A nanobody against an IPT/TIG domain-containing protein

The starting design is a nanobody (VHH) of 125 residues, modelled against an IPT/TIG domain-containing protein from a Gemmatimonadota bacterium. All structures and effects on binding described here are computed predictions, not measurements.

Target, possibly one domain of the full protein: MPGSYALKSFCSGTKPDRAGTSGNNITITGTNAIGNFSASVTSQGITTNYSGTYSTTPPDGITVHLTSPLPTDLVGTYRLRNDSLAVSGTVAGQRLSLVGTRVP

Starting nanobody: DVQLVESGGGLVQPGGSLRLSCAASGRLFRFSTMGWFRQAPGKAREFVVAINLKGETKDAVSLEGRFTISRDNAKNTVYLQINSLRPEDTAVYYCASLSIITTVIPEREENYDYWGQGTLVTVSS

Predicted structure:
């Protein structure tokens, strides 16, 4: 799971993809089981920097602990294949999903 | 998704005060940026004031601090206190929300995802 990813899609509930037209990115450090992330996401001219931790539970469970800009948890599933990472889950009952592709 | 319903509009005298309310749906209210816009007859809709998830606020400088926003996360409600009302404050006032988790407070209407139906404030001349 570690690496730098270009964010290709981001969806919340029924809202359209918010990944936008800019180079949104996620940096992941650690292992497939546990680690840290930071992300810079620009949507509609608004840039937000996110950071936190994650942990995984076999076969495909993930918990993402956002610490900045505000503490909250996403609980869901992930799929990691080749250069693609997909995460989907919920925050306080709201569905969220993202897809990133690894960059060199 | 988010539904927003404004209330509290009406007819007021110059120099008076008015408090508008906006009831929001959804469990993610406490993470949203909430804003107030207004549209006078024949004019473009303009930014009034907004509040982020940390309670920080930003207002339109031209309104001279007469407009104060507050939020009550337990009631999923945002308020607009309007003081020292002037005839030029006559407008439809709209509540808006931006549901991404951010501290940024944008001032352009295109940044906001959800909108209420508006509530009319009329200040007699």
């Amino acid at each position: 799971m570690p690496g730098s990813y270009a964010l290709k899609s981001f969806c919340s509930g029924t809202k359209p993809d918010r990944a936008g037209t800019s180079g949104n990115n996620i940096t992941i450090t650690g292992t497939n089981a546990i680690g840290n992330f930071s992300a810079s996401v620009t949507s509609q001219g608004i840039t937000t920097n996110y950071s936190g931790t994650y942990s995984t539970t076999p076969p495909d469970g993930i918990t993402v602990h956002l610490t900045s800009p505000l503490p909250t948890d996403l609980v869901g599933t992930y799929r990691l294949r080749n250069d693609s990472l997909a995460v989907s889950g919920t925050v306080a009952g709201q569905r969220l999903s993202l897809v990133g592709t690894r960059v060199p | 998704d988010v539904q927003l319903v404004e209330s509290g509009g009406g007819l007021v005298q110059p120099g008076g005060s008015l408090r508008l309310s906006c009831a929001a749906s959804g469990r993610l209210f406490r993470f949203s940026t909430m804003g107030w816009f207004r549209q006078a007859p024949g004019k473009a809709r303009e930014f009034v004031v907004a509040i982020n998830l940390k309670g920080e606020t930003k207002d339109a400088v031209s309104l001279e601090g007469r407009f104060t926003i507050s939020r009550d996360n337990a009631k999923n409600t945002v308020y607009l206190q309007i003081n020292s009302l002037r005839p030029e404050d006559t407008a439809v006032y709209y509540c808006a929300s931006l549901s991404i988790i951010t501290t940024v407070i944008p001032e352009r209407e295109e940044n906001y995802d959800y909108w209420g139906q508006g509530t009319l404030v009329t200040v007699s001349s």

Numbering runs sequentially along each chain and follows no antibody scheme. CDR3 supplies most of the starting interface. Its Leu98, Val104, Pro106 and Asn111 gather around target Ile46, its Ile101 and Thr102 hydrogen-bond to target Tyr50 and Thr48, and its Asp113 forms salt bridges with target Lys15 and Arg18. From CDR1, Leu28 rests on target Val91 and Gln94, while Phe31 joins Leu53 of CDR2 against target Leu70. Each round alters the best design so far and is compared with it, and substitutions are carried forward only where stated.

Round 1. I100D and D113Y, both in CDR3, are predicted to destabilize the complex severely. Binder Ile100 lay against target Arg18, and binder Asp113 paired with target Lys15 and Arg18. An aspartate at 100 might seem to suit that basic patch, but the change costs a hydrophobic side chain, and tyrosine cannot replace the salt bridges. The variant has no reliable pose, so the cause stays uncertain.

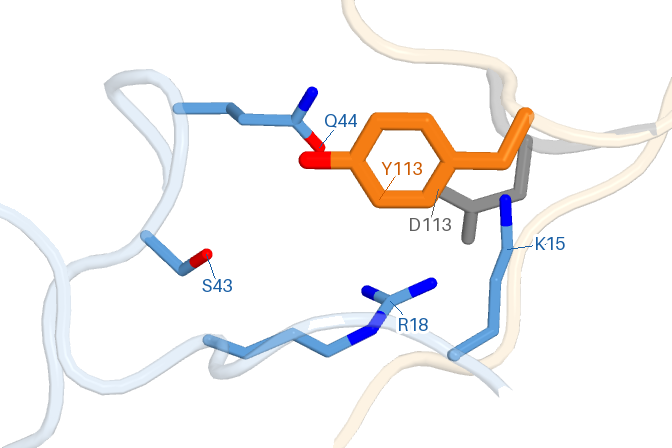
D113Y, with the variant laid onto the earlier design's pose, shows the old side chain in gray, the new one in orange and target Lys15, Arg18, Ser43 and Gln44 in blue. Dashes in these pictures mark polar contacts in a single prediction; the description keeps to bonds found in a majority of the models.

Round 2. With I101M and T102I in CDR3, predicted binding weakens sharply, and the nanobody cannot be placed with confidence. Binder Ile101 bonded to target Tyr50 through the backbone, which methionine could also do. Binder Thr102 both packed and hydrogen-bonded against target Thr48, so losing its hydroxyl is a plausible, though unproven, explanation.

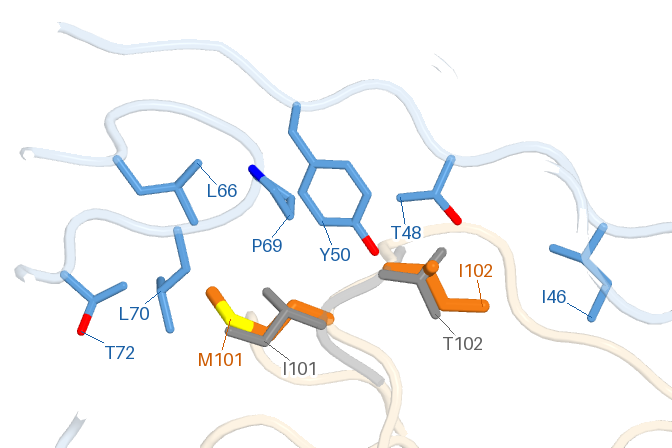
I101M and T102I are shown with target Ile46, Thr48, Tyr50, Leu66 and Leu70.

Round 3. The CDR3 pair I100R and N111D is predicted to weaken binding. No dependable pose emerges, but arginine would put positive charge where binder Ile100 touched target Arg18. Aspartate also lacks the amide donor with which binder Asn111 probably bonded to the backbone of target Gln44.

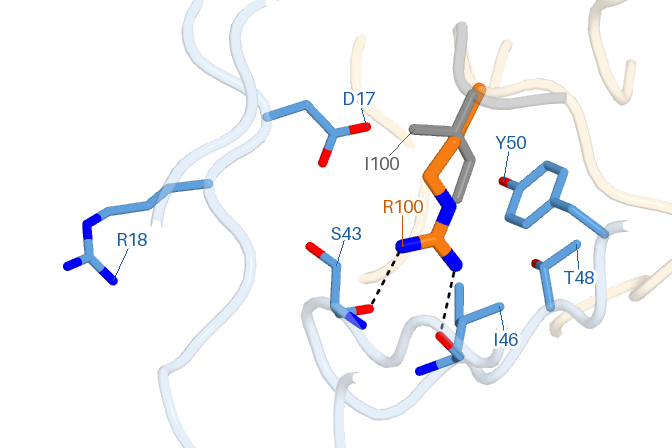
I100R is shown with target Asp17, Arg18, Ser43 and Ile46.

Round 4. L28I in CDR1 and I101F in CDR3 leave predicted binding essentially unchanged. Binder Phe101 keeps the backbone bond to target Tyr50 and spreads over target Tyr50, Leu66, Pro69, Leu70 and Thr72. Meanwhile binder residue 28 moves from target Val91 and Gln94 to Ala92, and binder Phe31 leaves target Thr72 and gains Ala92. There is room for a ring at 101, but any benefit may be offset in CDR1.

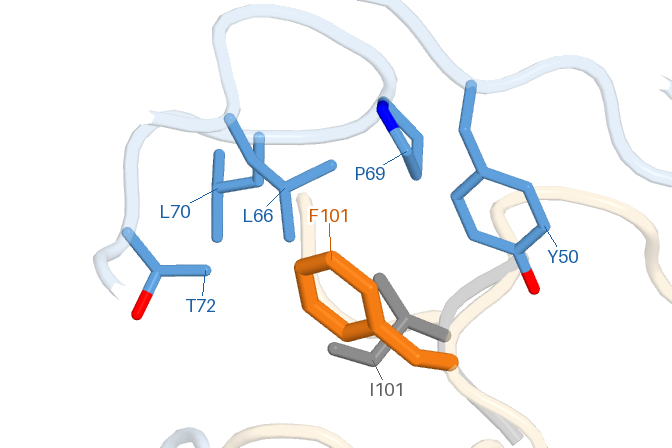
I101F is shown with target Tyr50, Leu66, Pro69, Leu70 and Thr72.

Round 5. A large destabilization is predicted for L53F in CDR2 with T102I in CDR3, and the pose is uncertain. Binder Leu53 packed against target Leu70, where a ring might fit less well. T102I is shared with round 2, which strengthens the suspicion that target Thr48 needs a hydrogen-bonding partner, although the substitution is not tested alone.

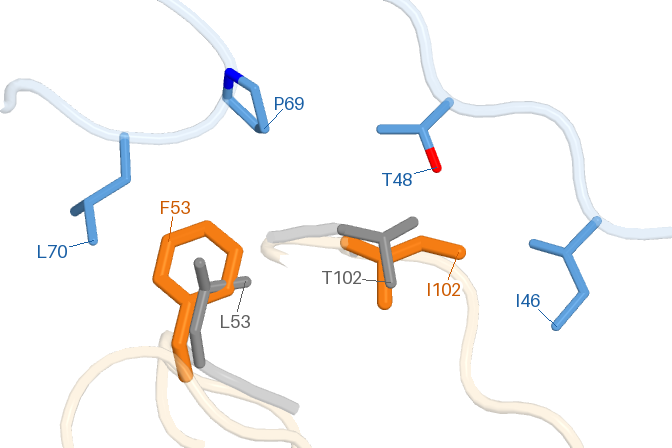
T102I and L53F are shown with target Ile46, Thr48, Pro69 and Leu70.

Round 6. T103D, alone in CDR3, is predicted to stabilize the complex and gives a new best design so far. Binder Thr103 only grazed target Pro69, whereas Asp103 packs against it. Binder Lys54 now reaches that proline too, and binder Ile100 meets target Ile46. The aspartate makes no salt bridge with the target, so it may act by settling the loop. The gain comes despite the loss of binder Asp113's salt bridge to target Arg18 and of framework Asp1's bond to target Thr14.

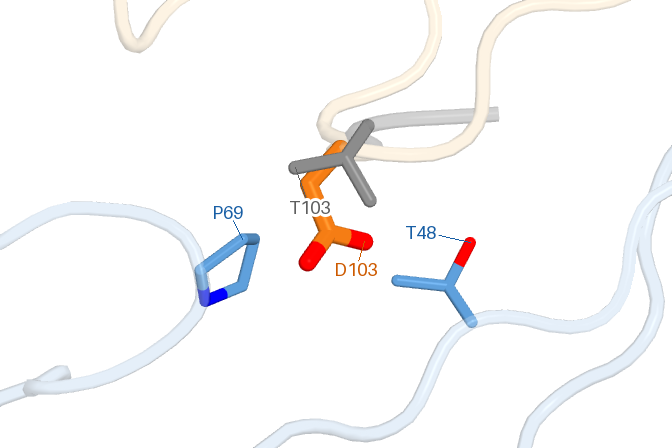
T103D is shown with target Thr48 and Pro69.

Round 7. F31P in CDR1 and N111E in CDR3 are predicted to destabilize the complex. Binder Phe31 covered target Leu70 and Thr72, but proline makes no lasting contact. Binder Glu111 still touches target Ile46 yet loses the hydrogen bonds to target Gln44. Either loss could matter, and new packing by binder Lys54 and Ile101 on target Leu70 does not compensate.

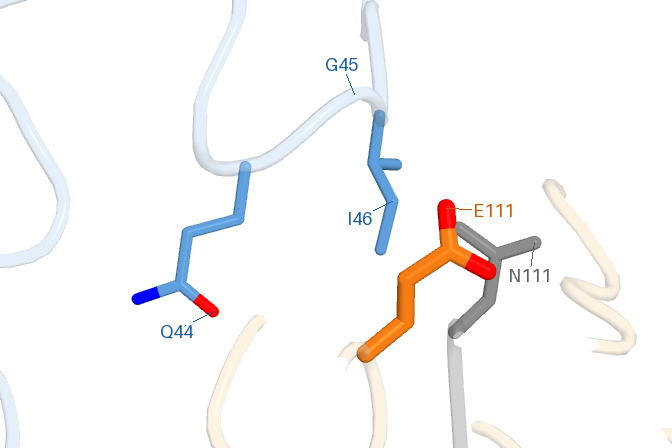
N111E is shown with target Gln44, Gly45 and Ile46.

Round 8. Combining K54F in CDR2 with N111S in CDR3 is predicted to weaken binding greatly. Binder Phe54 keeps lysine's contact with target Pro69 and adds Leu70, while binder Ser111 preserves the contacts with target Gln44 and Ile46. Binder Phe31 slips off target Thr72 and binder Ile100 off target Ile46, but the contacts do not readily explain so large a drop.

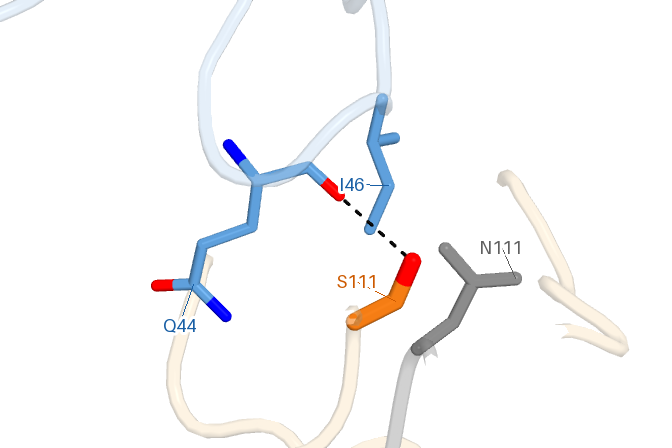
N111S is shown with target Gln44 and Ile46.

Round 9. L28F in CDR1 and N111H in CDR3 are predicted to strengthen binding, and both are carried forward. Binder Phe28 packs on target Gln94 as leucine did. Binder His111 still bonds to the backbone of target Gln44 and leans on Ile46, as suits a ring that can donate a hydrogen bond. Nearby, binder Arg27 gains target Ala92, and binder Ser99 gains a backbone bond to target Gln94. Better seating against this edge of the target may explain the gain, but neither substitution can be credited alone.

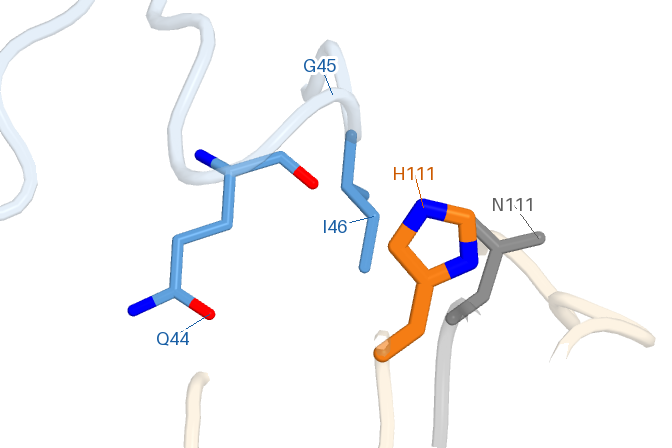
N111H is shown with target Gln44, Gly45 and Ile46.

Round 10. For L98A and P106R, both in CDR3, the prediction is a much less stable complex. Binder Leu98 only brushed target Arg18 and Ile46, and alanine loses even that. Binder Arg106 touches target Ile46 as proline did, but binder Ile101 stops packing on target Tyr50. Removing a rigid proline and a bulky leucine may loosen the loop itself.

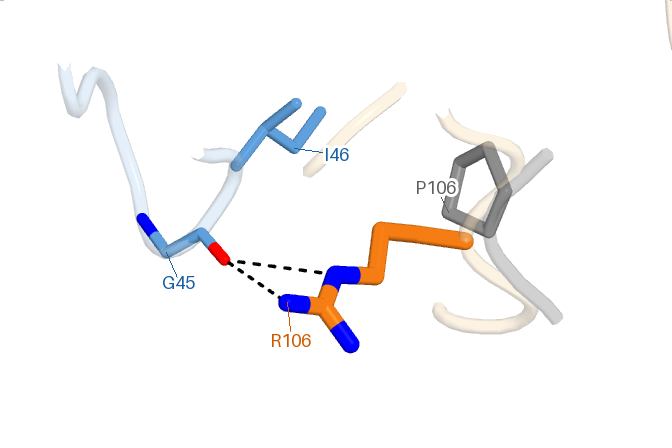
P106R is shown with target Gly45 and Ile46.

Round 11. I100L and I101L in CDR3 are predicted to stabilize the complex, and this becomes the best design so far. Binder residue 100 trades target Arg18 for Ile46, a more natural partner for an aliphatic side chain. Binder Leu101 keeps its backbone bond and packing with target Tyr50 and exchanges target Pro69 for Leu66. Branching farther from the backbone probably helps the pair fit these strand residues. The gain survives the loss of contacts from binder Asp113 and Tyr114 to target Lys15.

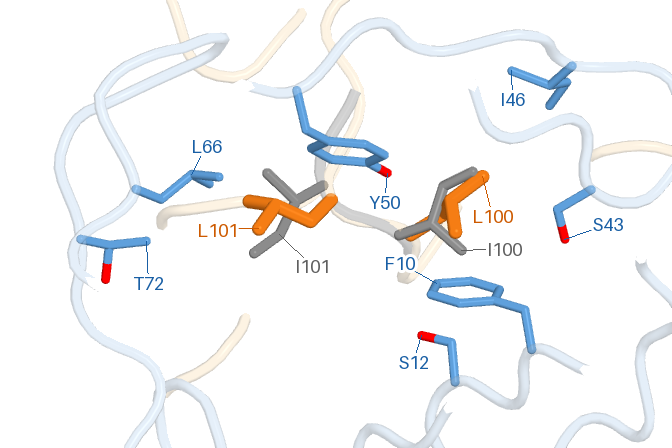
I101L and I100L are shown with target Phe10, Ile46, Tyr50 and Leu66.

Round 12. Weaker binding is predicted for L53M in CDR2 with L98N in CDR3. Binder Met53 keeps target Leu70 and adds Pro69, but binder Asn98 scarcely reaches target Ile46, against which Leu98 was packed. A polar amide is a poor match for that hydrophobic side chain, so position 98 seems the likelier cause.

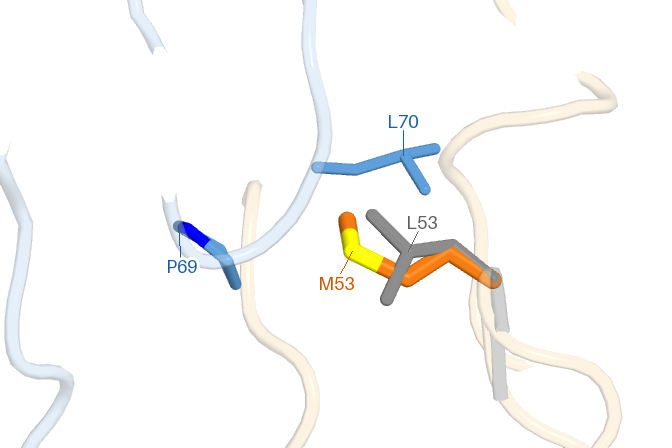
L53M is shown with target Pro69 and Leu70.

Round 13. F28I in CDR1 and L53P in CDR2 are predicted to destabilize the complex. Binder Phe28 by now spans target Val91 and Gln94, whereas isoleucine sits on Gly93 and Gln94. Binder Pro53 still touches target Leu70. Around them, binder Arg27, Phe31 and Lys54 lose target Ala92, Val91 and Pro69, respectively, suggesting that both loops sit less snugly.

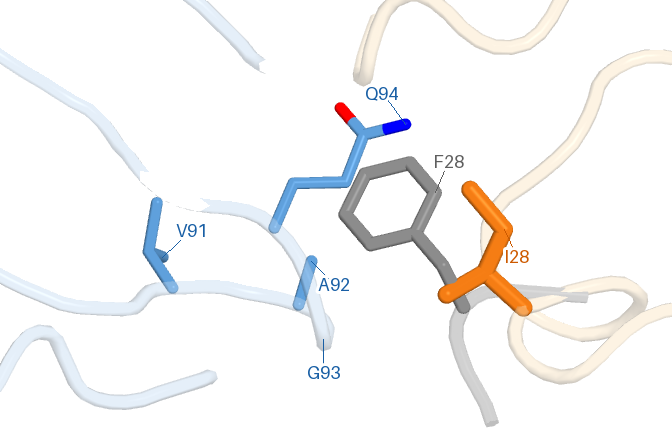
F28I is shown with target Val91, Ala92, Gly93 and Gln94.

Round 14. The CDR1 substitutions F28Y and F31N are predicted to weaken binding substantially. Binder Tyr28 leaves target Val91, lies along Ala92, Gly93 and Gln94, and bonds to the Gly93 backbone. Binder Phe31 had bridged target Leu70, Thr72, Val91 and Ala92, a patch that asparagine only skims. Uncovering this largely hydrophobic surface probably outweighs the new hydrogen bond.

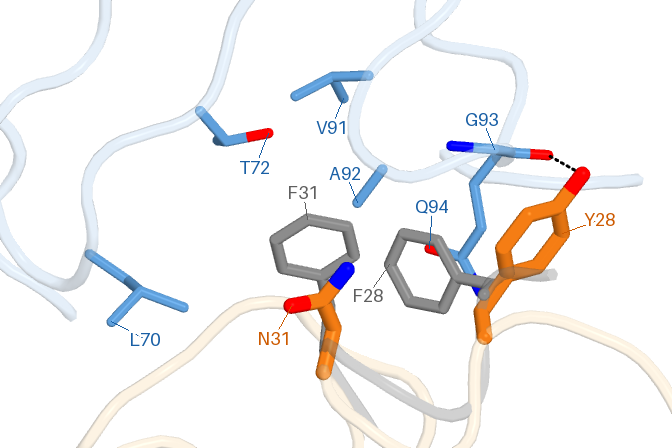
F28Y and F31N are shown with target Leu70, Thr72, Val91, Ala92, Gly93 and Gln94.

Round 15. R27I in CDR1 with L53R in CDR2 brings a steep fall in predicted stability, and no trustworthy pose. Binder Arg27 had rested on target Ala92, and binder Leu53 on target Leu70. Isoleucine may be too short for the first contact, and a charged arginine seems ill suited to the second.

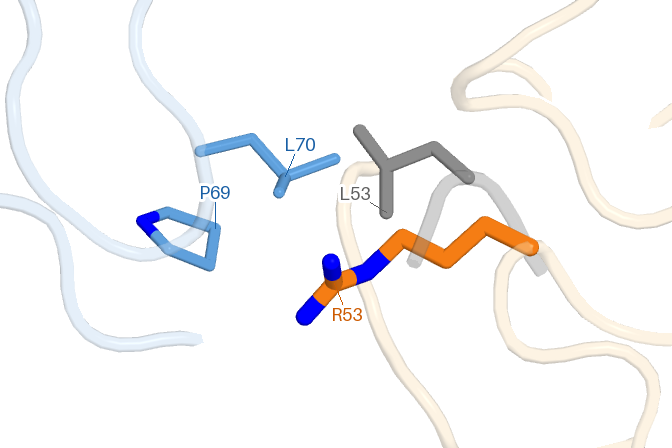
L53R is shown with target Pro69 and Leu70.

Round 16. R27L, by itself in CDR1, is predicted to weaken binding. Leucine does not keep arginine's contact with target Ala92. Binder Phe28 also slides from target Val91 and Gln94 to Ala92 and Gly93, and binder Phe31 loses target Val91. The long arginine side chain therefore appears to help position the neighbouring rings.

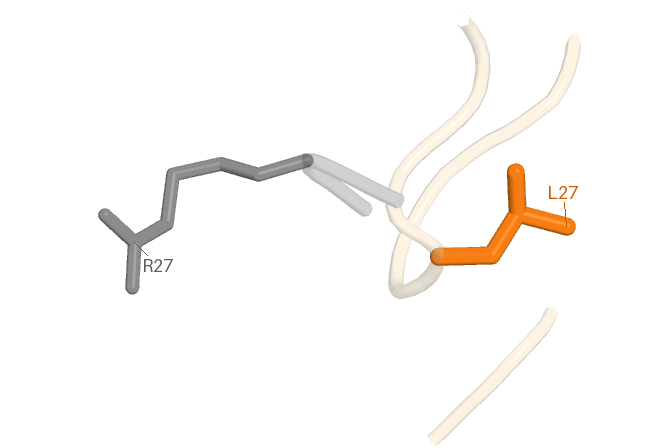
R27L is shown with the old binder laid onto the new pose, and no target residue is near enough to be drawn.

Round 17. F28D in CDR1 and D103G in CDR3 are predicted to destabilize the complex markedly. Binder Asp28 holds none of phenylalanine's packing on target Val91 and Gln94, and binder Gly103 hardly meets target Pro69. Binder Arg27 and Phe31 lose target Ala92 and Val91 as well. Packing is thus stripped from separate parts of the site, and glycine may also make CDR3 more flexible.

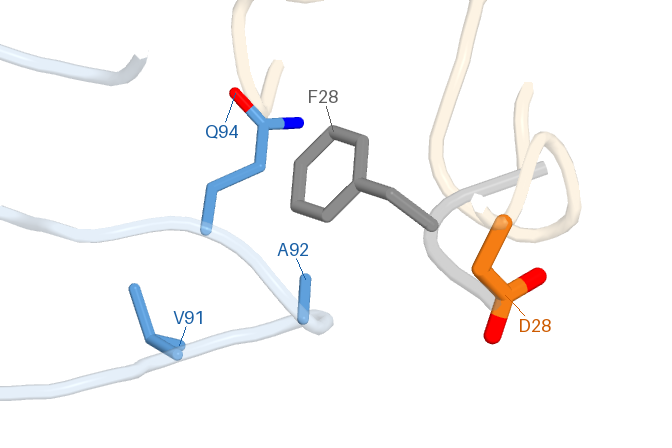
F28D is shown with target Val91, Ala92 and Gln94.

Round 18. With L101E and D113Q in CDR3, binding is predicted to be far weaker, and the pose becomes unreliable. Binder Asp113 no longer had a persistent target contact, so suspicion falls on position 101. Glutamate would put a charge where binder Leu101 packed against target Tyr50 and Leu66.

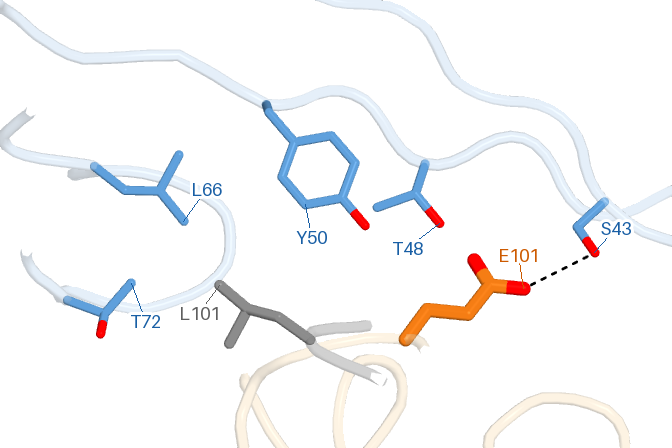
L101E is shown with target Thr48, Tyr50, Leu66 and Thr72.

Round 19. F31D in CDR1 and D113Y in CDR3 are predicted to weaken binding severely. Binder Asp31 keeps only target Leu70, giving up Thr72, Val91 and Ala92. Binder Phe28 loses target Val91, and binder Ser99 its bond to target Gln94. Position 113 has no stable contact before or after, which points to the missing ring at 31, as in round 14.

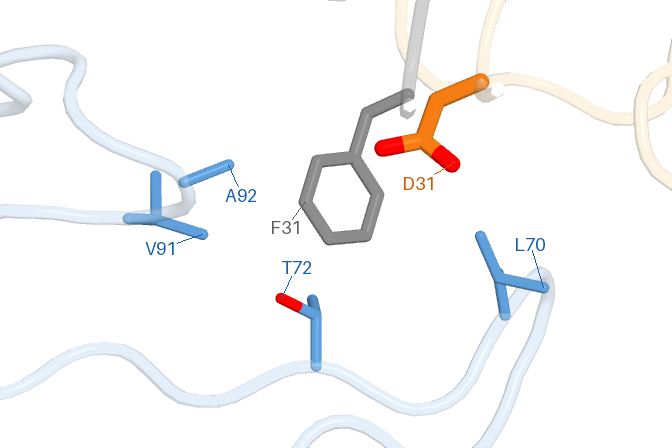
F31D is shown with target Leu70, Thr72, Val91 and Ala92.

The best design overall comes from round 11 and carries L28F, I100L, I101L, T103D and N111H. It has a confidently modelled interface and is predicted to bind far more strongly than the start.

Final nanobody: DVQLVESGGGLVQPGGSLRLSCAASGRFFRFSTMGWFRQAPGKAREFVVAINLKGETKDAVSLEGRFTISRDNAKNTVYLQINSLRPEDTAVYYCASLSLLTDVIPEREEHYDYWGQGTLVTVSS

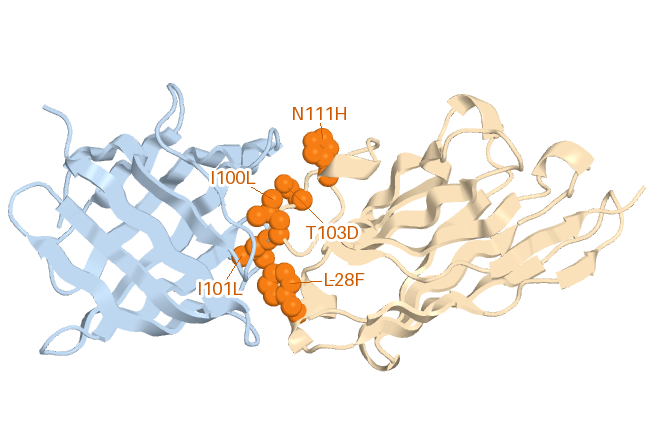
The whole final complex is shown with the target in pale blue, the binder in pale orange and the side chains that differ from the start as orange spheres.

On this target, the predictions favor hydrophobic packing held in place by hydrogen bonds, though most positions were changed only in pairs. Target Ile46 is best met by aliphatic side chains, namely binder Leu98, Leu100 and Val104, together with His111, which also bonds to the backbone of target Gln44. Along the strands, binder Thr102 offers a hydroxyl to target Thr48, and binder Leu101 packs on target Tyr50 and Leu66 while bonding through the backbone.

The patch formed by target Leu70, Thr72, Val91, Ala92 and Gln94 favors phenylalanines at binder positions 28 and 31, supported by Arg27, Leu53 and the backbone bond from Ser99. At target Pro69, the predictions prefer aspartate to threonine at binder position 103, with Lys54 alongside.

The predictions argue against charged or small polar residues at binder positions 28, 31, 98, 100 and 101, and against giving up Arg27, Leu53, Thr102 or Pro106. The starting salt bridges to target Lys15 and Arg18 appear dispensable, and extra contacts alone do not ensure stronger predicted binding.